The target is an N-acetyltransferase from Lactobacillales.

Target sequence: MSIIIRREEEKDQRAVEELTREAFWNIYHPGATEHLIVHQLRMQKHVIKDLNLVAEADGQLVGHIFYVASEITADGTRLPSLTFGPFSISPEHQGRGYGQELLEHSLSGGPRS

Starting minibinder sequence: GLTMLAKLRYDVVSDKGIPYKAIQELYYDKKTDRSEIFLYLINKKTKKIKVYKLGFYGEIIEN

Computed backbone of the complex, before any changes:
């Protein structure tokens, strides 16, 4: 079973936010806020465009991942960080290996040292 | 259970000029499609390693 993995486009943005809302609904707290964070980070250009990816199965959006460029305080000092952002698989499509495929694809094409 | 599926490795210099090797590991549960993220900072001069858990915003979460 395979999926199509591609960059998120403007036409996908509402569907990605809804997918994110559904995937995080009641997981960490009542309701969800992660779809709002996706929206805000996209607008603030913290997202690395080549690593902002969607997965499609049978013509449906089933997954989304992006990476965030940020700064953290660790070991008593401030340093640049690249980290995983919200990572979502549609609840109706979870447990089918799609998340693993999307994640592995993002790492094969992403920044590496 | 959680399985490590991903690593990001990069070099970084802090605002105090301290050089680190940074390793982020993503652990992933295929059954639930849930993940946890860990950051390992290796001080290149002292070789000391510190480990942090990261949240979805890139923030550090400590136990």

All structures and changes in binding described here are predicted rather than measured.

The first candidate carries Gln24→Asn, and there is reason to expect stronger binding. The starting design cannot be placed reliably on the target, whereas this one can, with Asn24 on the binder's second strand packing against and hydrogen-bonding to target Thr83. The shorter amide may fit better here, though there is no earlier pose to compare. Asn24 is carried forward.

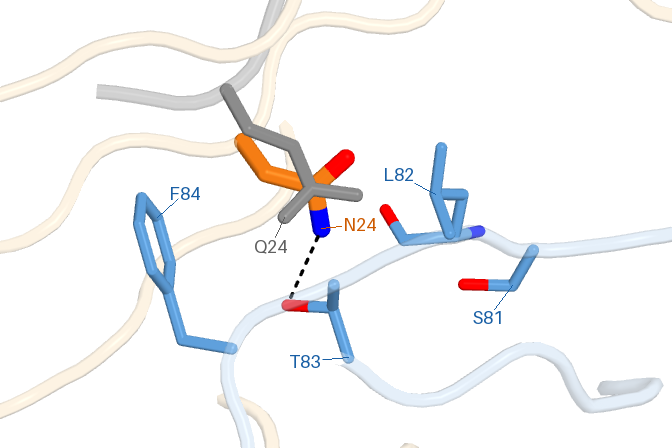
Gln24→Asn near target Ser81 to Phe84, with the old side chain gray, the new one orange and target residues blue, as in all close-ups. These views use one predicted model apiece and draw its polar contacts as dashes; the text counts only contacts that most of the models share.

The binder is next changed by Ala6→Ser/Tyr10→His/Leu26→Gln/Tyr57→Val. What follows is a large predicted impairment, with no dependable pose. Binder Ala6 and Leu26 had packed against target Phe84 and Leu103, a greasy surface that probably suits polar replacements poorly. Binder Tyr10 had hydrogen-bonded to target Ser81 and the Leu82 backbone, while Tyr57 lay on target Ile37 and Leu41 and bonded to Gln40. Any of these mutations could be responsible, and none is kept.

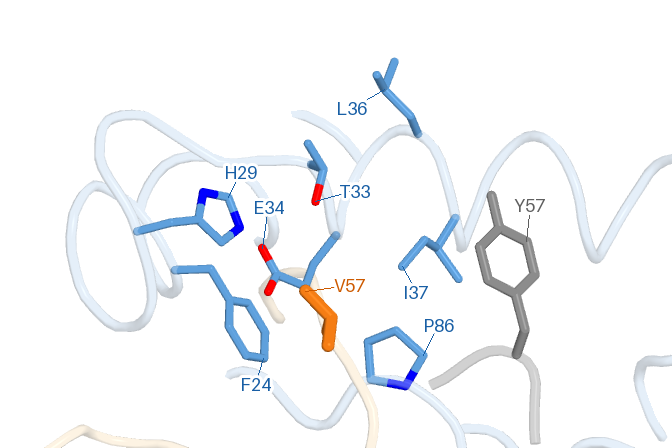
Tyr57→Val laid onto the earlier pose, near target Phe24, Glu34, Ile37 and Pro86.

With Leu8→Ile/Asp15→Asn/Leu26→Phe/Tyr57→Phe in place, the binder is predicted to underperform the best design so far. Conservative as these mutations look, the pose becomes uncertain. They reshape binder Leu8 and Leu26, both on target Phe84, neutralize Asp15 beside target Arg78, and remove the Tyr57 hydroxyl, the likely partner of target Gln40. Shape and polar detail may matter as well as hydrophobicity, and the set is dropped.

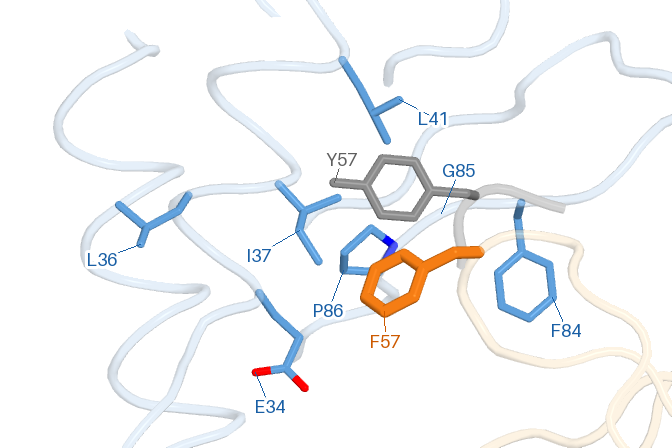
Tyr57→Phe near target Glu34, Ile37, Leu41 and Phe84.

Arg34→Glu/Phe56→Trp is predicted to be favorable for binding. On the binder's third strand, Arg34 had packed against target Ile27, while Glu34 only grazes Tyr28. In the binder loop, Trp56 keeps the phenylalanine's contacts with target Phe24, Ile37, Gly85 and Pro86, and exchanges target Glu34 for Phe84. The larger ring plausibly fills this mostly nonpolar site better, but its effect is not isolated. Both mutations stay.

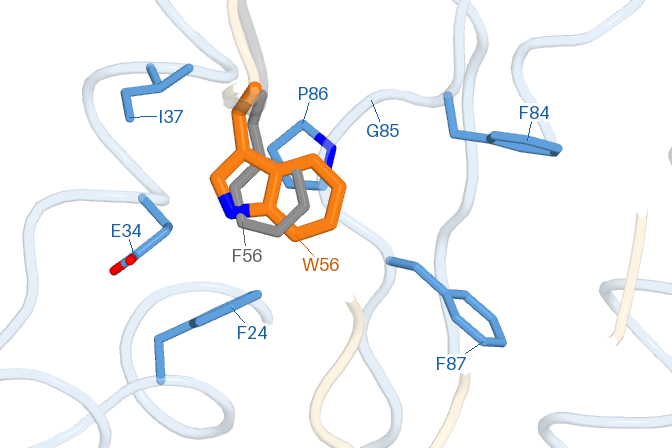
Phe56→Trp among target Phe24, Ile37 and Phe84 to Phe87.

Once Glu34→Ala/Ile60→Lys is introduced, the modelled binding is about the same. Binder Ala34 rests on target Tyr28, and Lys60 retains the isoleucine's contact with target Ile72 while trading Ala74 for a hydrogen bond to the Thr73 backbone. Elsewhere, binder Asp15 gains a salt bridge to target Arg78, and Tyr10 loses its bond to target Ser81. Gains and losses appear to cancel, so the best design so far stands.

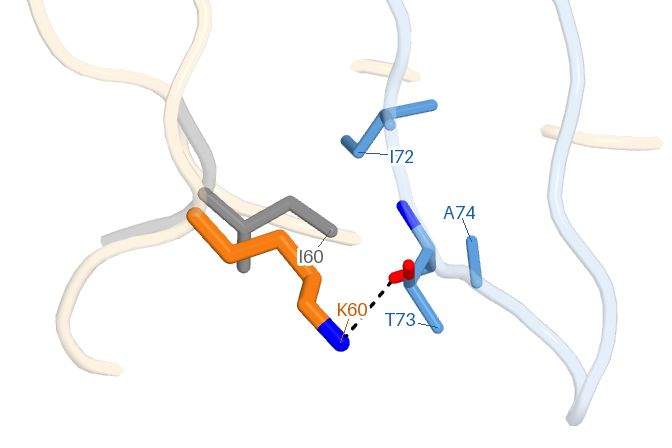
Ile60→Lys beside target Ile72, Thr73 and Ala74.

There is reason to expect that Tyr20→Met/Leu41→Gln makes binding much weaker. Both binder residues had packed on target Leu79, and Tyr20 also lay against Thr77 and hydrogen-bonded to Asp75. Methionine cannot replace that hydroxyl, and glutamine brings a polar group to a nonpolar contact. Either could explain why no reliable pose remains, and the pair is discarded.

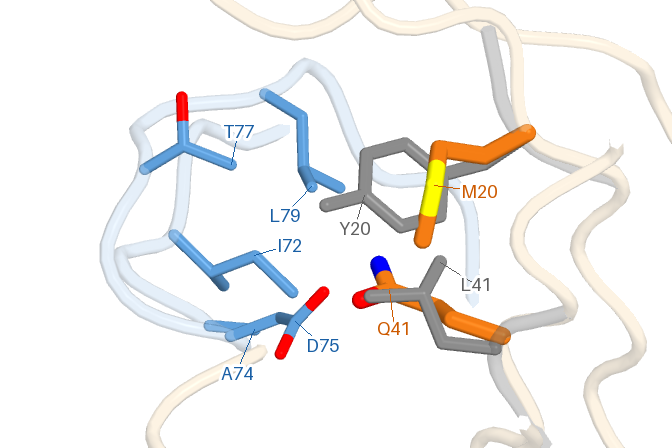
Tyr20→Met/Leu41→Gln laid onto the earlier pose, near target Asp75, Thr77 and Leu79.

The next candidate introduces Asp33→Asn/Ser35→Gln, and the prediction is a large enhancement of binding. Binder Asp33 had no stable contact and Ser35 only brushed target Tyr28. Now Asn33 hydrogen-bonds to the backbone of target Ala23 and Trp25, while Gln35 packs on target Phe24 and Phe87 and bonds to the Phe87 backbone. Amides can both donate and accept hydrogen bonds, which probably suits this exposed main chain. Binder Leu5 also reaches target Phe87, and Thr32 gains a backbone bond to target Asn26. Both mutations are retained and share the credit.

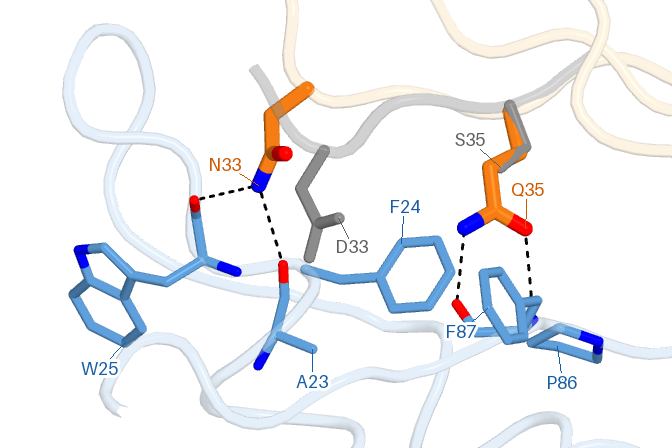
Asp33→Asn/Ser35→Gln, with the old binder laid onto the new pose, near target Ala23, Phe24, Trp25 and Phe87.

With Glu25→Trp/Leu26→Met in place, the binder falls behind the best design so far in predicted binding. Binder Glu25 had scarcely reached target Phe84, and the tryptophan finds no lasting partner. Met26 keeps the leucine's contact with Phe84 and adds Phe87. However, binder Leu5 leaves Phe87, and the bonds from binder Thr32 to target Asn26 and from Asn33 to target Trp25 disappear. These losses may outweigh the new packing, and neither mutation is adopted.

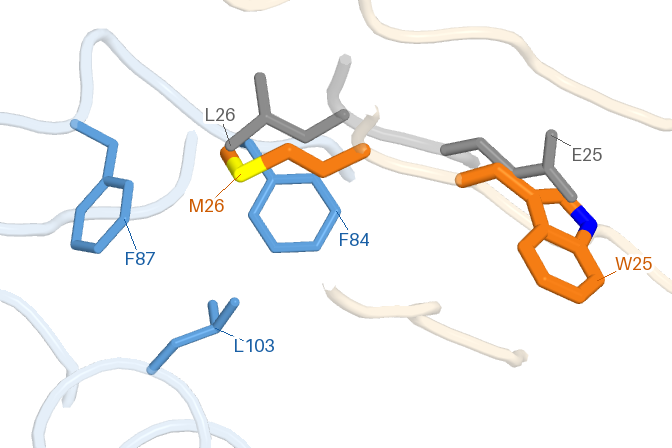
Glu25→Trp/Leu26→Met near target Phe84, Phe87 and Leu103.

Ala6→Leu/Arg9→Phe/Val12→Ile/Glu25→Met is predicted to be strongly unfavorable, leaving no trustworthy pose. Binder Arg9 and Glu25 had made only glancing contacts, but Ala6 sat against target Phe84 and Leu103, and Val12 against Pro80. Enlarging side chains that already touch the target may force the surfaces apart, although no single cause can be picked out. The set is rejected.

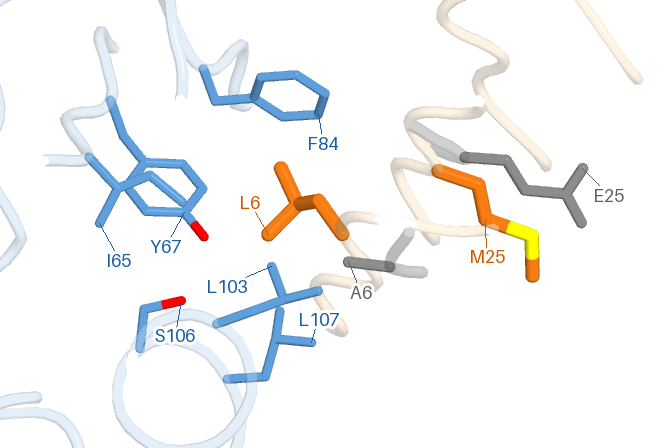
Ala6→Leu/Glu25→Met near target Tyr67, Phe84, Leu103 and Leu107.

Once Ser14→Asp/Asp15→Arg/Asn33→Asp/Leu41→Gln is introduced, the design is expected to bind far more weakly, and its placement is again uncertain. Binder Ser14 and Asp15 had hydrogen-bonded to target Thr77, and Arg15 would put a positive charge beside target Arg78. Restoring binder Asp33 removes the amide at the backbone of target Ala23 and Trp25, while Gln41 again replaces the leucine lying on target Leu79. Each is a plausible liability, and all are dropped.

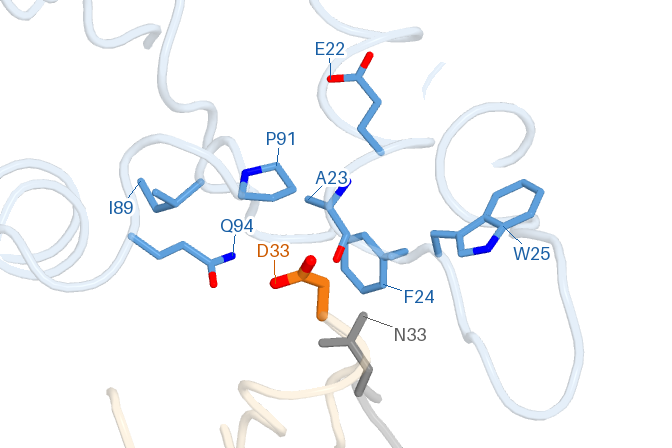
Asn33→Asp laid onto the earlier pose, near target Ala23, Phe24 and Trp25.

There is reason to expect that Leu8→Lys weakens binding. On the binder's first strand, Leu8 had nestled among target Tyr67, Leu82, Phe84 and Leu107, and lysine holds on to Leu82 alone. Binder Ala6 also loses target Leu103, and Asn24 its bond to target Thr83. This lone mutation suggests that the hydrophobic patch accommodates a charged side chain poorly, so Leu8 stays.

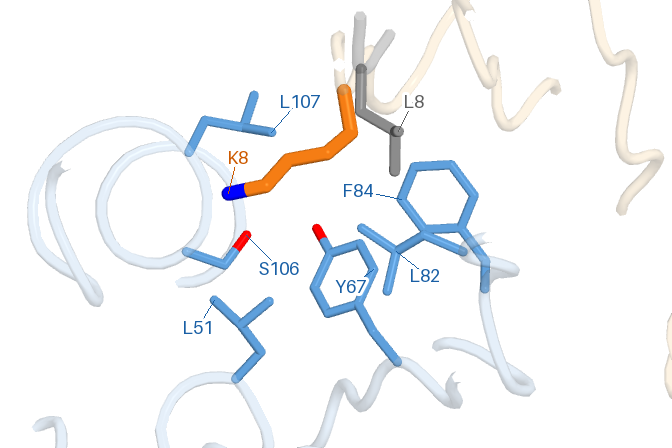
Leu8→Lys among target Tyr67, Leu82, Phe84 and Leu107.

The binder is then changed by Arg9→Glu/Asp11→Glu/Tyr20→Leu/Leu41→Tyr, and what follows is a predicted enhancement. Binder Tyr41 keeps the packing on target Leu79, extends it to Ile72 and hydrogen-bonds to the Pro80 backbone. Leu20 gives up the old tyrosine's contacts with target Asp75 and Thr77 and only skims Leu79, so Tyr20 is dispensable in this setting. Binder Glu9 makes no steady contact, while Glu11 gains a backbone bond to target Ser113. Tyr41 may be compensating for the ring lost at position 20, but the effects cannot be separated. The whole set is carried forward.

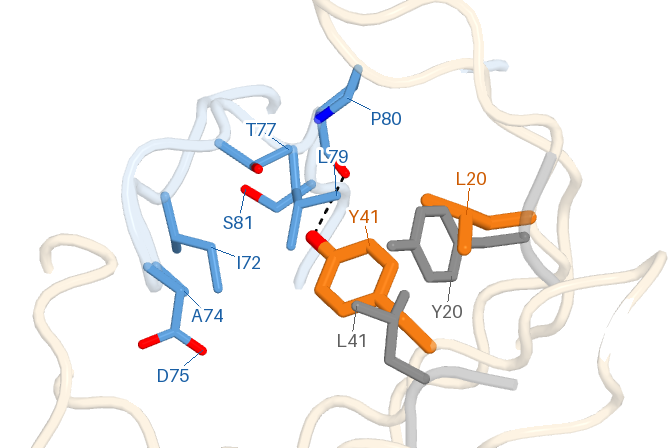
Tyr20→Leu/Leu41→Tyr near target Ile72, Asp75, Leu79 and Pro80.

With Gln35→Phe/Gly58→Val in place, the binder is predicted to do far worse than the best design so far, and it has no settled pose. Phenylalanine might seem a natural partner for target Phe24 and Phe87, but its ring cannot make the hydrogen bond that binder Gln35 offers the Phe87 backbone. Binder Gly58 only brushed target Ile72, yet valine could strain its loop. Neither mutation is kept.

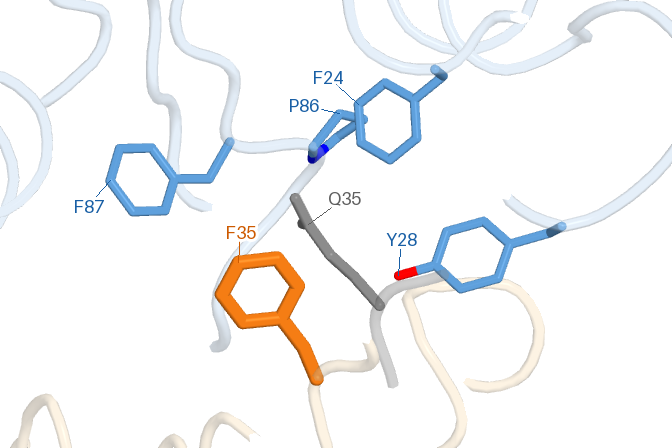
Gln35→Phe beside target Phe24, Tyr28, Pro86 and Phe87.

Asp15→Ser/Lys31→Tyr/Asn33→Phe/Tyr52→Trp is highly unfavorable for predicted binding, and the binder cannot be placed with confidence. Binder Ser15 cannot keep the salt bridge to target Arg78, Phe33 lacks the amide that bonded to target Ala23 and Trp25, and Trp52 may crowd target Ile72 and Ala74, where the tyrosine packed. Binder Lys31 had no stable contact to lose. The blame cannot be apportioned, and the candidate is set aside.

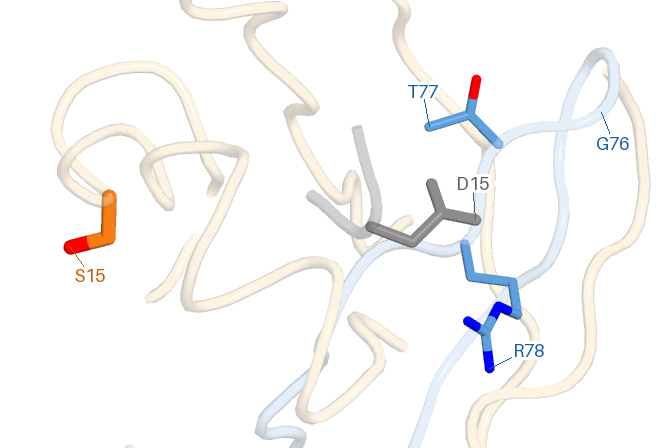
Asp15→Ser laid onto the earlier pose, beside target Gly76, Thr77 and Arg78.

Once Glu11→Arg is introduced, the design becomes a much weaker binder in the model. The backbone bond from binder position 11 to target Ser113 vanishes, as do the distant bonds from binder Asn33 to target Ala23 and Trp25. Reversing the charge may shift the whole pose, but the local contacts do not explain so large an effect. Glu11 is retained.

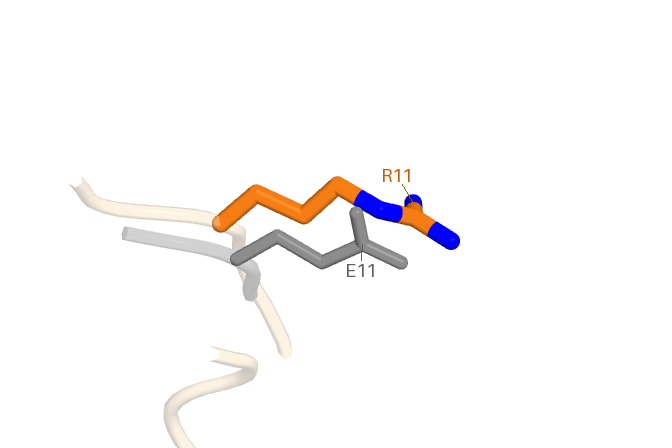
Glu11→Arg, with no target residue close enough to be drawn.

There is reason to expect that Leu26→Ile/Leu39→Phe makes binding much weaker, with no reliable pose surviving. Binder Leu26 had packed on target Phe84 and Phe87, and Leu39 on Ser81. Both replacements are hydrophobic, so the trouble is more likely shape, whether the branch near the backbone in isoleucine or the bulk of phenylalanine. Both leucines stay.

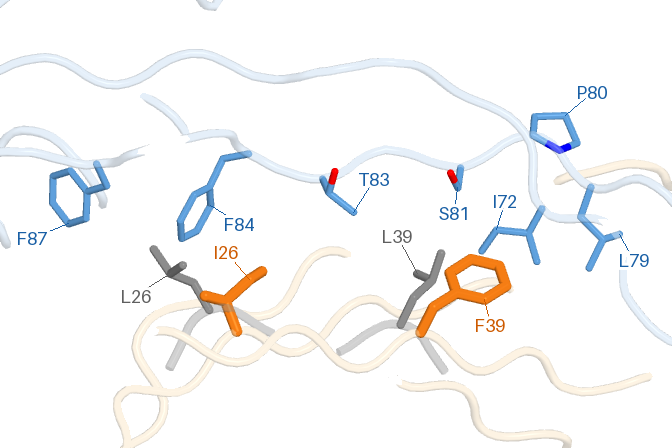
Leu26→Ile/Leu39→Phe near target Ser81, Thr83, Phe84 and Phe87.

The best design overall carries Arg9→Glu/Asp11→Glu/Tyr20→Leu/Gln24→Asn/Asp33→Asn/Arg34→Glu/Ser35→Gln/Leu41→Tyr/Phe56→Trp. It is predicted to bind far better than the starting design, with a confidently modelled interface.

Final sequence: GLTMLAKLEYEVVSDKGIPLKAINELYYDKKTNEQEIFLYYINKKTKKIKVYKLGWYGEIIEN

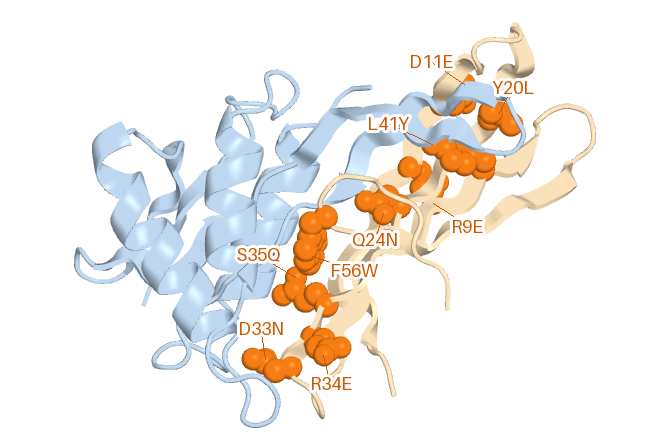
The final complex, with the target pale blue, the binder pale orange and side chains that differ from the start as orange spheres.

The predictions favor a binder that covers the target's hydrophobic surface around Phe84 and Phe87 with closely fitting side chains: a small alanine at binder position 6 and leucines at 8 and 26. They favor aromatics on the neighboring patches, with Trp56 and Tyr57 over target Ile37, Tyr41 and Tyr52 on target Ile72, and Tyr10 along target Ser81 and Leu82. Where the target offers its backbone, amides are preferred: binder Asn24 at target Phe84, Asn33 at Ala23 and Trp25, and Gln35 at Phe87. Acidic residues are favored at binder position 15, opposite target Arg78, and at 11, for less obvious reasons.

The clearest things to avoid, because each was tested alone, are lysine at binder position 8 and arginine at 11. Evidence from combined mutations also argues against glutamine at 41, aromatic rings in place of the amides at 33 and 35, loss of the charge at 15, and extra bulk or altered branching at 6, 26 and 39.